Tuning a minibinder against a 5'-nucleotidase

The target is a 5'-nucleotidase from Eubacterium.

Target sequence: MNNYDVIIFDLDGTLSNSKEGITKSVQYALSKFGIEEPDLDKLEHFIGPPLVDELMKSYDFTREQALEGVGFYRERYKPIGIYETEIYPGTEEMLEMLKGNGKYIALATSKPLPMAEEVLKYLKIYSYFDKVMGAELKGPRQSKVDVLEALFDEMPDSITKKQCIMIGDTCFDIDGANIVGIDSIGVDYGFGDKDEMLAHGAKAIAYSATELCNMLLK

Starting binder sequence: MTEKQLKAVKLFIEEIEYKFEKFMFNVKRVEKAGNPKNKHALKRIIEDFEKHVKSNTKRLKEALK

Predicted complex (target, then binder):
Amino acid sequence: MNNYDVIIFDLDGTLSNSKEGITKSVQYALSKFGIEEPDLDKLEHFIGPPLVDELMKSYDFTREQALEGVGFYRERYKPIGIYETEIYPGTEEMLEMLKGNGKYIALATSKPLPMAEEVLKYLKIYSYFDKVMGAELKGPRQSKVDVLEALFDEMPDSITKKQCIMIGDTCFDIDGANIVGIDSIGVDYGFGDKDEMLAHGAKAIAYSATELCNMLLK
Amino acid sequence: MTEKQLKAVKLFIEEIEYKFEKFMFNVKRVEKAGNPKNKHALKRIIEDFEKHVKSNTKRLKEALK
Repeated sequence: MNNYDVIIFDLDGTLSNSKEGITKSVQYALSKFGIEEPDLDKLEHFIGPPLVDELMKSYDFTREQALEGVGFYRERYKPIGIYETEIYPGTEEMLEMLKGNGKYIALATSKPLPMAEEVLKYLKIYSYFDKVMGAELKGPRQSKVDVLEALFDEMPDSITKKQCIMIGDTCFDIDGANIVGIDSIGVDYGFGDKDEMLAHGAKAIAYSATELCNMLLK
Repeated sequence: MTEKQLKAVKLFIEEIEYKFEKFMFNVKRVEKAGNPKNKHALKRIIEDFEKHVKSNTKRLKEALK
């Protein structure tokens, strides 16, 4: 699939395993509401979607409670959880190969932009990215679709959507790509379900960063 | 109605208006895109709205007891 000149990555579950940092920070936030969830595996569904939306959906929070929950989440995430993450094996090598083959590399994440930039710097992969886009800390840009639209507004006008492919680990990435009109590949080493991503229209599933790199350069 | 019950009605209005606005925005975005693959995203958008309405009507009914 060497016909894609622009490779757009999700962060959490795609480039880095952020389960520890995210789920422990959600656990902390829930405890402030008297909700105890000792099993971090039961909190993995918080990885991907906007946190406000997931709190409202899964815990019946009002909008105001969900915004307060985001505040508690950030109390732990900003100083601690943001560094409780590891790059997936082969990811830096893949980014080097894609860059060396003239690919435009972008990030599109529902994580707030300042925190996404901090994670990329911590993982020592920030320099590979031609453009980084994330959610707003406060404001309307929260969903994958919102982030992708903002990314396209800031990318060079010469880039067409047919040149672009979204790389993600959940159906939020696949659905976001479909709405903005770009192709997608799912990765099986993140937090989503490969069968669901295929059913939603992912072109392929990659089982490692090395395999994904080979797909994108063939 | 008690003052507490009046606050529950106000909360219901605010929650439904917020989610309805978001629901309509997302449905219109899917419609404009015109991509048949978006049926899955649309189903999720509908289910989220239905769950939110159900949750908020239940909360209001309990407050009016």

All structures and outcomes here are computed predictions, untested by experiment.

Q: Lys19, in the binder's first helix, rests against the target's Met56. Is the design predicted to be a worse binder after K19I?

A: No, it is predicted to bind better, and K19I becomes the working design. Ile19 makes no lasting contact with the target, but the binder's His52 now lies against target residues Met56 and Lys57. The benefit may be indirect, with removal of the lysine letting the second helix settle onto this patch.

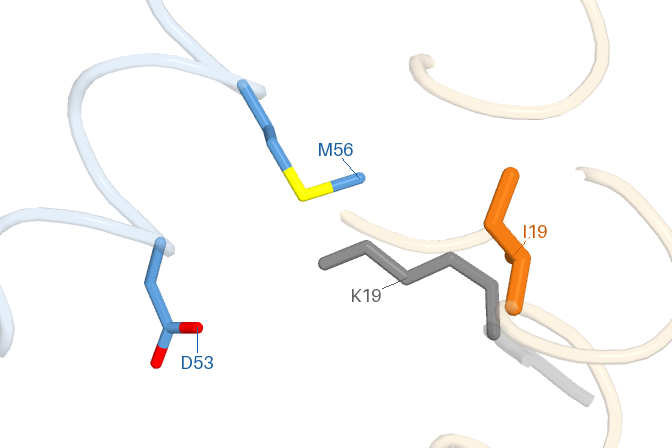
K19I beside target residues Asp53 and Met56, with the old side chain in gray, the new one in orange and the target's residues in blue. In every panel, a dashed line is a polar contact in that particular model; a bond that most other predictions lack is treated as absent in the text.

Q: Arg29, in the binder's first helix, touches the target's Val145 and Ile179 and forms salt bridges with its Asp146 and Glu149. Does R29Y strengthen predicted binding?

A: No, predicted binding gets much weaker, and Arg29 stays. The variant has no reliable modelled position on the target. Tyrosine carries no positive charge, so losing the salt bridges is a likely cause.

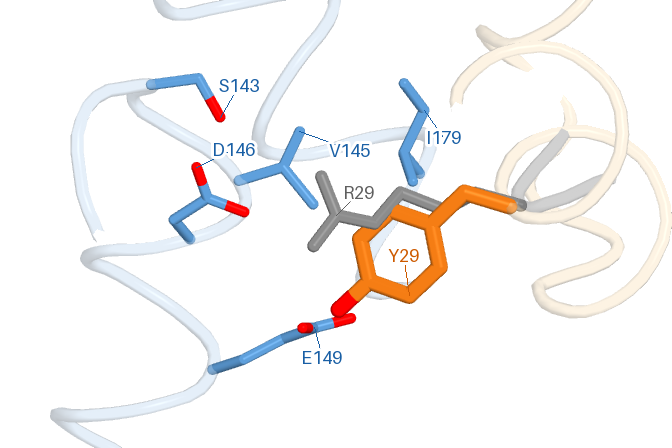
R29Y overlaid on the working design's pose, near target residues Val145, Asp146, Glu149 and Ile179.

Q: Glu15, also in the binder's first helix, lies against the target's Thr62 and hydrogen-bonds to the backbone of its Arg63. Is the E15H variant expected to be worse at binding than the working design?

A: Yes, far worse in the prediction, so it is set aside. Its placement is too uncertain to read contacts from. A backbone group offers little freedom of approach, and a histidine ring probably cannot meet it as the flexible glutamate does.

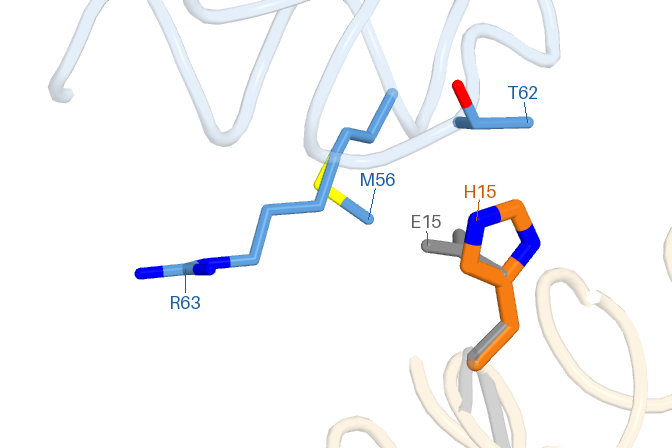
E15H overlaid on the working design's pose, near target residues Thr62 and Arg63.

Q: Ala41, in the binder's second helix, sits against the target's Asp175. Can the A41R variant out-bind the working design in the prediction?

A: No, it falls far short, with no dependable complex predicted, and Ala41 is kept. An arginine beside an aspartate could in principle form a salt bridge. But alanine's short side chain already reaches the target, which suggests there is too little room for a long one.

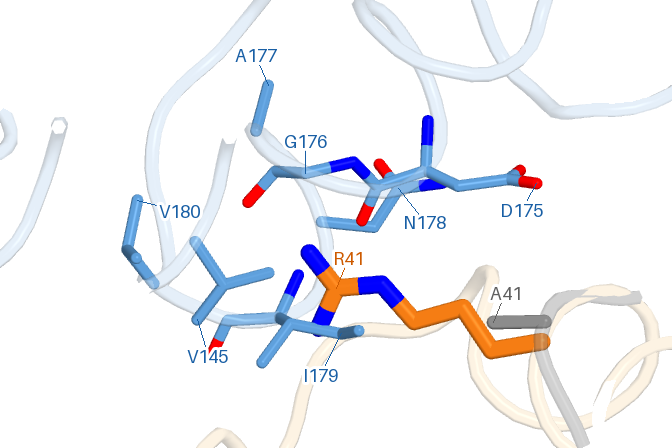
A41R overlaid on the working design's pose, near target residues Asp175, Asn178 and Ile179.

Q: Arg44, in the binder's second helix, leans on the target's Phe172 and Asp175 and forms a salt bridge with that aspartate. Is the design predicted to be a worse binder after R44E?

A: Yes, it is predicted to bind far worse, and the mutation is dropped. No clear binding arrangement emerges. Reversing the charge probably turns attraction to the target's Asp175 into repulsion, and it also removes the flat guanidinium group, which suits aromatic neighbours.

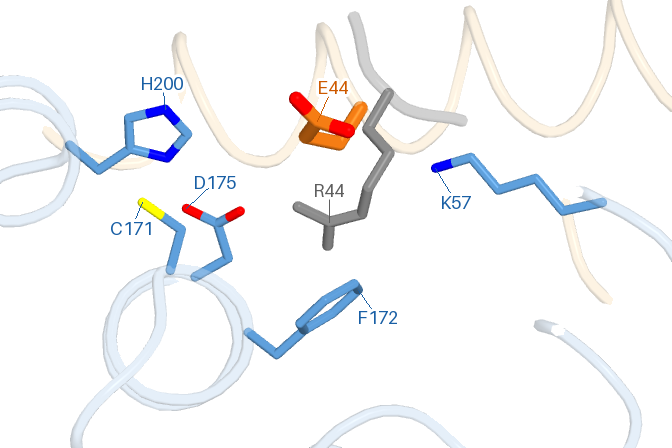
R44E with target residues Phe172, Asp175 and His200.

Q: The binder's Arg29 spans the target's nonpolar Val145 and Ile179 and its acidic Asp146 and Glu149. Does R29W, which offers a broad aromatic surface, strengthen predicted binding?

A: No, computed binding is much weaker, and the working design is unchanged. The variant cannot be placed with any certainty. As with tyrosine, a bulky, uncharged ring seems a poor match for a site with acidic residues to satisfy.

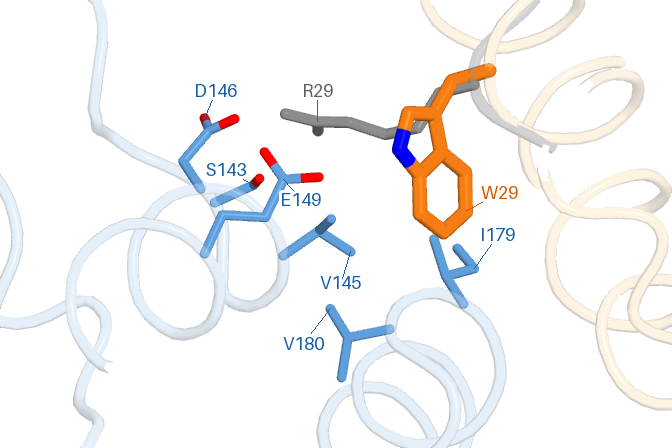
R29W overlaid on the working design's pose, near target residues Val145, Asp146, Glu149 and Ile179.

Q: Tyr18, in the binder's first helix, nestles against the target's Met56 and Arg63. Is the Y18W variant expected to be worse at binding than the working design?

A: Yes, it is predicted to be worse, so Tyr18 remains. Trp18 touches the same target residues, but its neighbours change partners. The binder's Leu11 and Glu15 lose contact with the target's Thr62, and Glu15 trades its backbone hydrogen bond to target Arg63 for packing and a salt bridge with that residue. The binder's Arg59 also gains a salt bridge to target Asp60. The larger ring may displace the first helix at a cost that the new charge pairs do not repay.

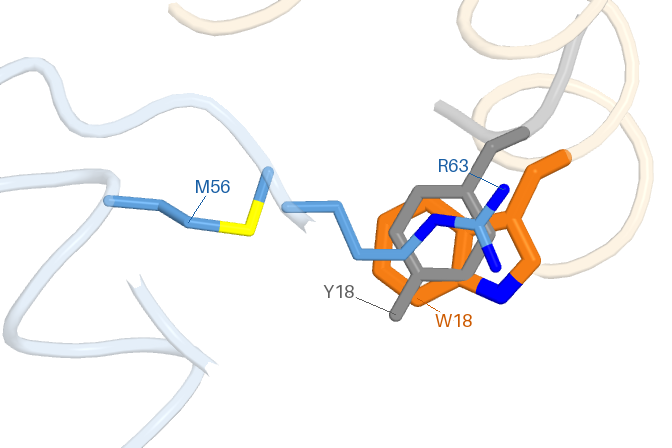
Y18W with target residues Met56 and Arg63.

Q: Ser55, in the binder's second helix, hydrogen-bonds to Asp60 in a target loop. Can the S55V variant out-bind the working design in the prediction?

A: Yes, it can, and S55V joins K19I in the working design. Val55 gives up the hydrogen bond and rests against the target's Asp60, which gains a salt bridge from the binder's Lys51. The predicted gain may come from valine supplying close packing while the aspartate finds another polar partner.

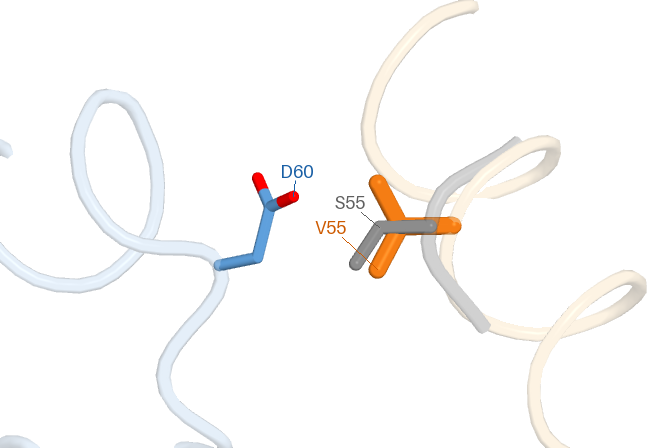
S55V with the target's Asp60.

Q: R29K keeps a positive charge where the binder's arginine pairs with the target's Asp146 and Glu149 and touches its Val145 and Ile179. Does this mutation strengthen predicted binding?

A: No, predicted binding gets weaker, and the arginine is retained. Lys29 keeps only the salt bridge to the target's Glu149. The setback is smaller than with the aromatic residues, suggesting that charge does part of the job and arginine's reach and broad tip do the rest.

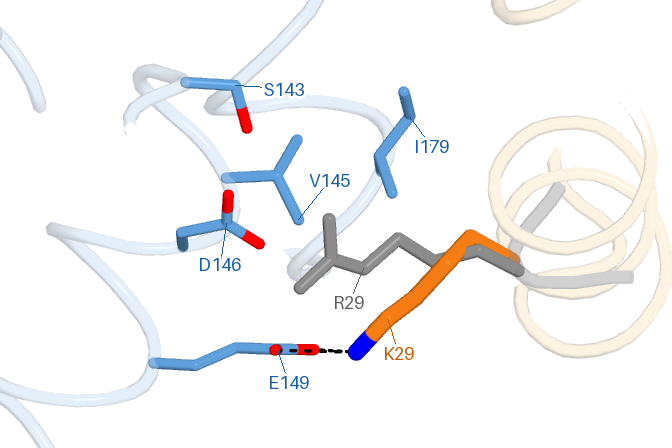
R29K with target residues Val145, Asp146, Glu149 and Ile179.

Q: Y18E puts an acidic side chain where the binder's tyrosine meets the target's Met56 and Arg63. Is the result predicted to be a worse binder than the working design?

A: Yes, it is predicted to bind far worse and is discarded. No trustworthy pose is found. Although glutamate could complement the target's Arg63, it lacks a ring to cover Met56. Together with the milder loss for tryptophan, this points to a preference for an aromatic residue of tyrosine's size.

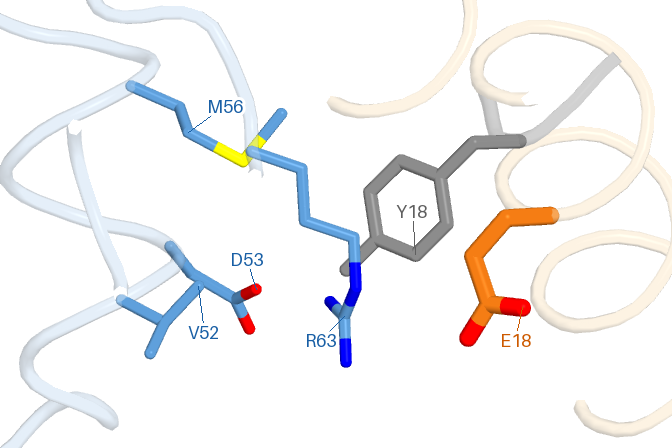
Y18E with target residues Asp53, Met56 and Arg63.

Q: Lys37, early in the binder's second helix, touches the target's Asn178 and Gly201 in the working design. Is the K37L variant expected to be worse at binding?

A: No, the two are comparable in the prediction, and the working design keeps Lys37. Leu37 touches the same target residues, so the positive charge appears to contribute little here.

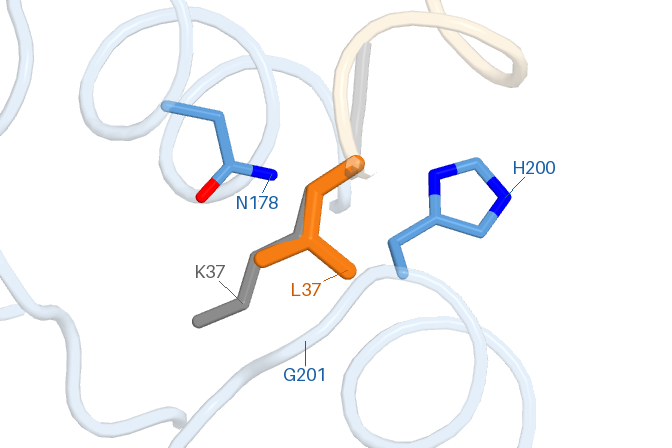
K37L with target residues Asn178, His200 and Gly201.

Q: The binder's Arg44 lies against the target's Phe172 and pairs with its Asp175. Can R44K, which preserves the charge, out-bind the working design in the prediction?

A: No, it falls far short, with no well-defined complex predicted, and Arg44 stays. Since lysine and glutamate both fare badly, charge alone seems insufficient. Arginine's guanidinium group may be what lets one side chain engage both the ring and the carboxylate.

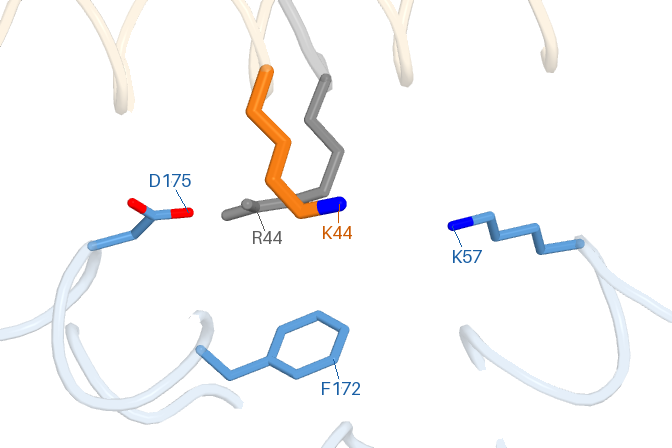
R44K with target residues Phe172 and Asp175.

Q: E15D shortens the acidic binder side chain that touches the target's Thr62 and hydrogen-bonds to the backbone of its Arg63. Is the design predicted to be a worse binder after this round's mutation?

A: Yes, it is predicted to bind far worse, so Glu15 is kept. Asp15 retains the backbone hydrogen bond but no longer touches target Thr62, which the binder's Arg59 now contacts. Farther away, the binder's Arg29 loses contact with target Ile179. Holding the bond with a shorter side chain may shift the binder, though these modest changes do not fully explain so large a loss.

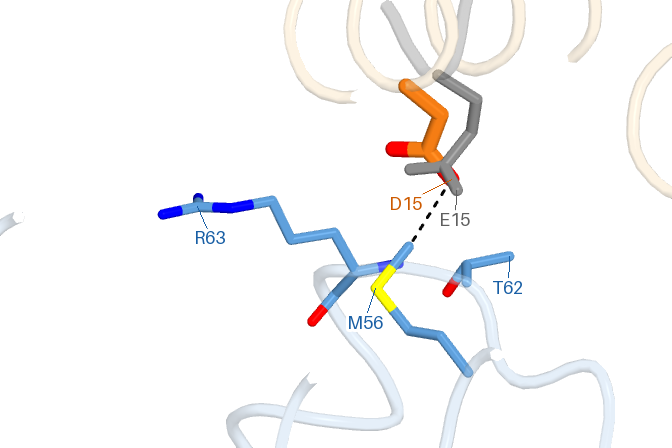
E15D with target residues Met56, Thr62 and Arg63.

Q: E15S places a small, neutral hydrogen-bonding residue where the binder's glutamate meets the target's Thr62 and Arg63. Does it strengthen predicted binding?

A: No, modelled binding gets much weaker, and the mutation is left behind. Where the variant sits is unclear, but serine is probably too short. With histidine and aspartate also faring poorly, the position seems to need both glutamate's length and its carboxylate.

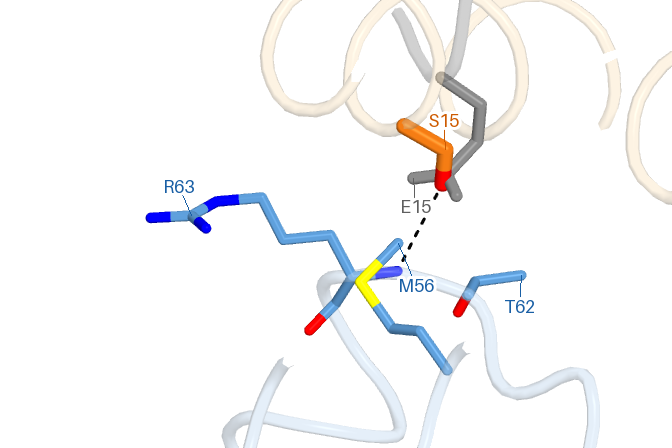
E15S with target residues Met56, Thr62 and Arg63.

Q: K37R lengthens the positive binder side chain that rests on the target's Asn178 and Gly201. Is this variant expected to be worse at binding than the working design?

A: No, their predicted binding is comparable, and Lys37 stays. Arg37 has the same partners as lysine and leucine, suggesting that this contact asks for little more than a side chain long enough to reach.

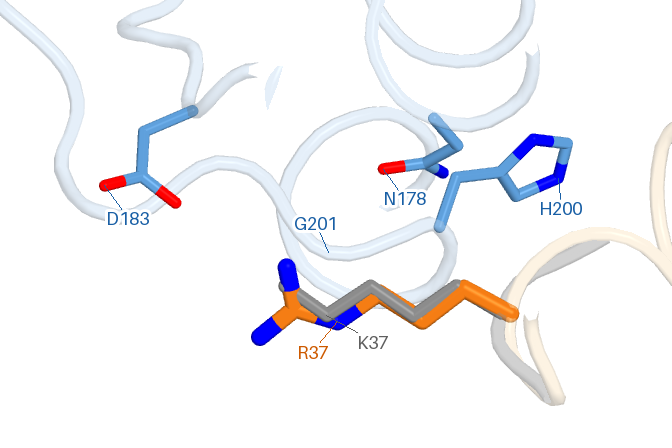
K37R with target residues Asn178, Asp183 and Gly201.

Q: Lys51, in the binder's second helix, lies against the target's Lys57, hydrogen-bonds to that residue's backbone and forms a salt bridge with target Asp60. Can the K51H variant out-bind the working design in the prediction?

A: Yes, it can, and K51H is carried forward. His51 keeps the backbone hydrogen bond, loses the packing against target Lys57, and replaces the salt bridge with a hydrogen bond to target Asp60. A less flexible histidine may link these partners more easily, while avoiding a full positive charge beside the target's lysine.

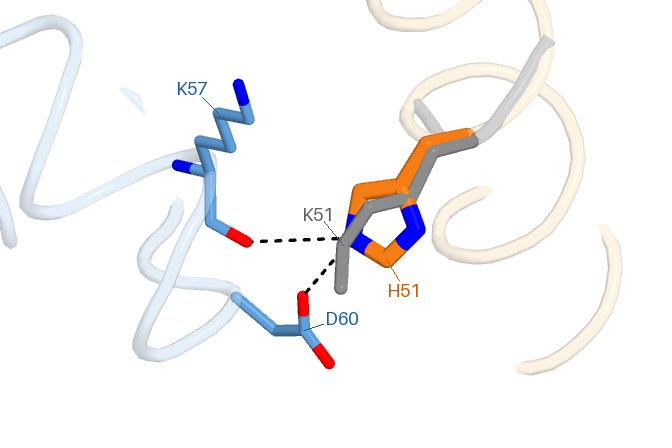
K51H with target residues Lys57 and Asp60.

The best design overall is K19I/S55V/K51H. It is predicted to bind far better than the starting design, and its interface is modelled with confidence.

Final binder sequence: MTEKQLKAVKLFIEEIEYIFEKFMFNVKRVEKAGNPKNKHALKRIIEDFEHHVKVNTKRLKEALK

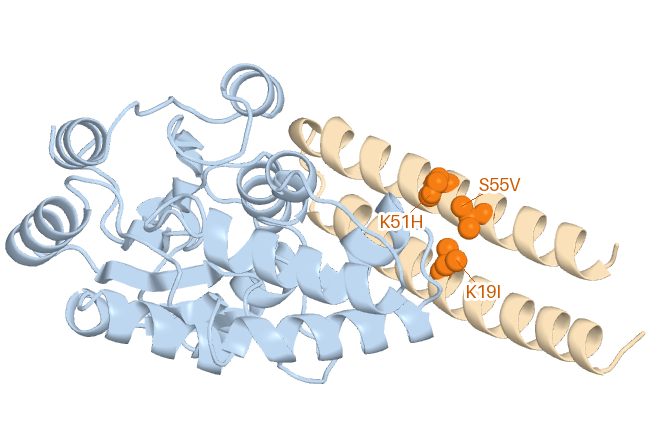
The final complex, with the target in pale blue, the binder in pale orange and the K19I/S55V/K51H side chains as orange spheres.

For this target, the predictions favor arginine at binder position 29, facing the target's Asp146 and Glu149, and at position 44, facing its Phe172 and Asp175. They also favor glutamate at 15 to reach the target's Thr62 and Arg63 backbone, tyrosine at 18 against its Met56 and Arg63, and a small alanine at 41 against its Asp175. These positions appear to carry the interface.

Around the target's Met56, Lys57 and Asp60, predicted binding benefits from nonpolar isoleucine and valine at binder positions 19 and 55, and a hydrogen-bonding histidine at 51. Position 37 accepts lysine, leucine or arginine about equally. The predictions argue against aromatic rings at 29, a long side chain at 41, an acid at 18 or 44, and histidine or serine at 15. They also disfavor the seemingly conservative R29K, R44K, E15D and Y18W, so at those positions a side chain's length and shape seem to matter along with its chemical class.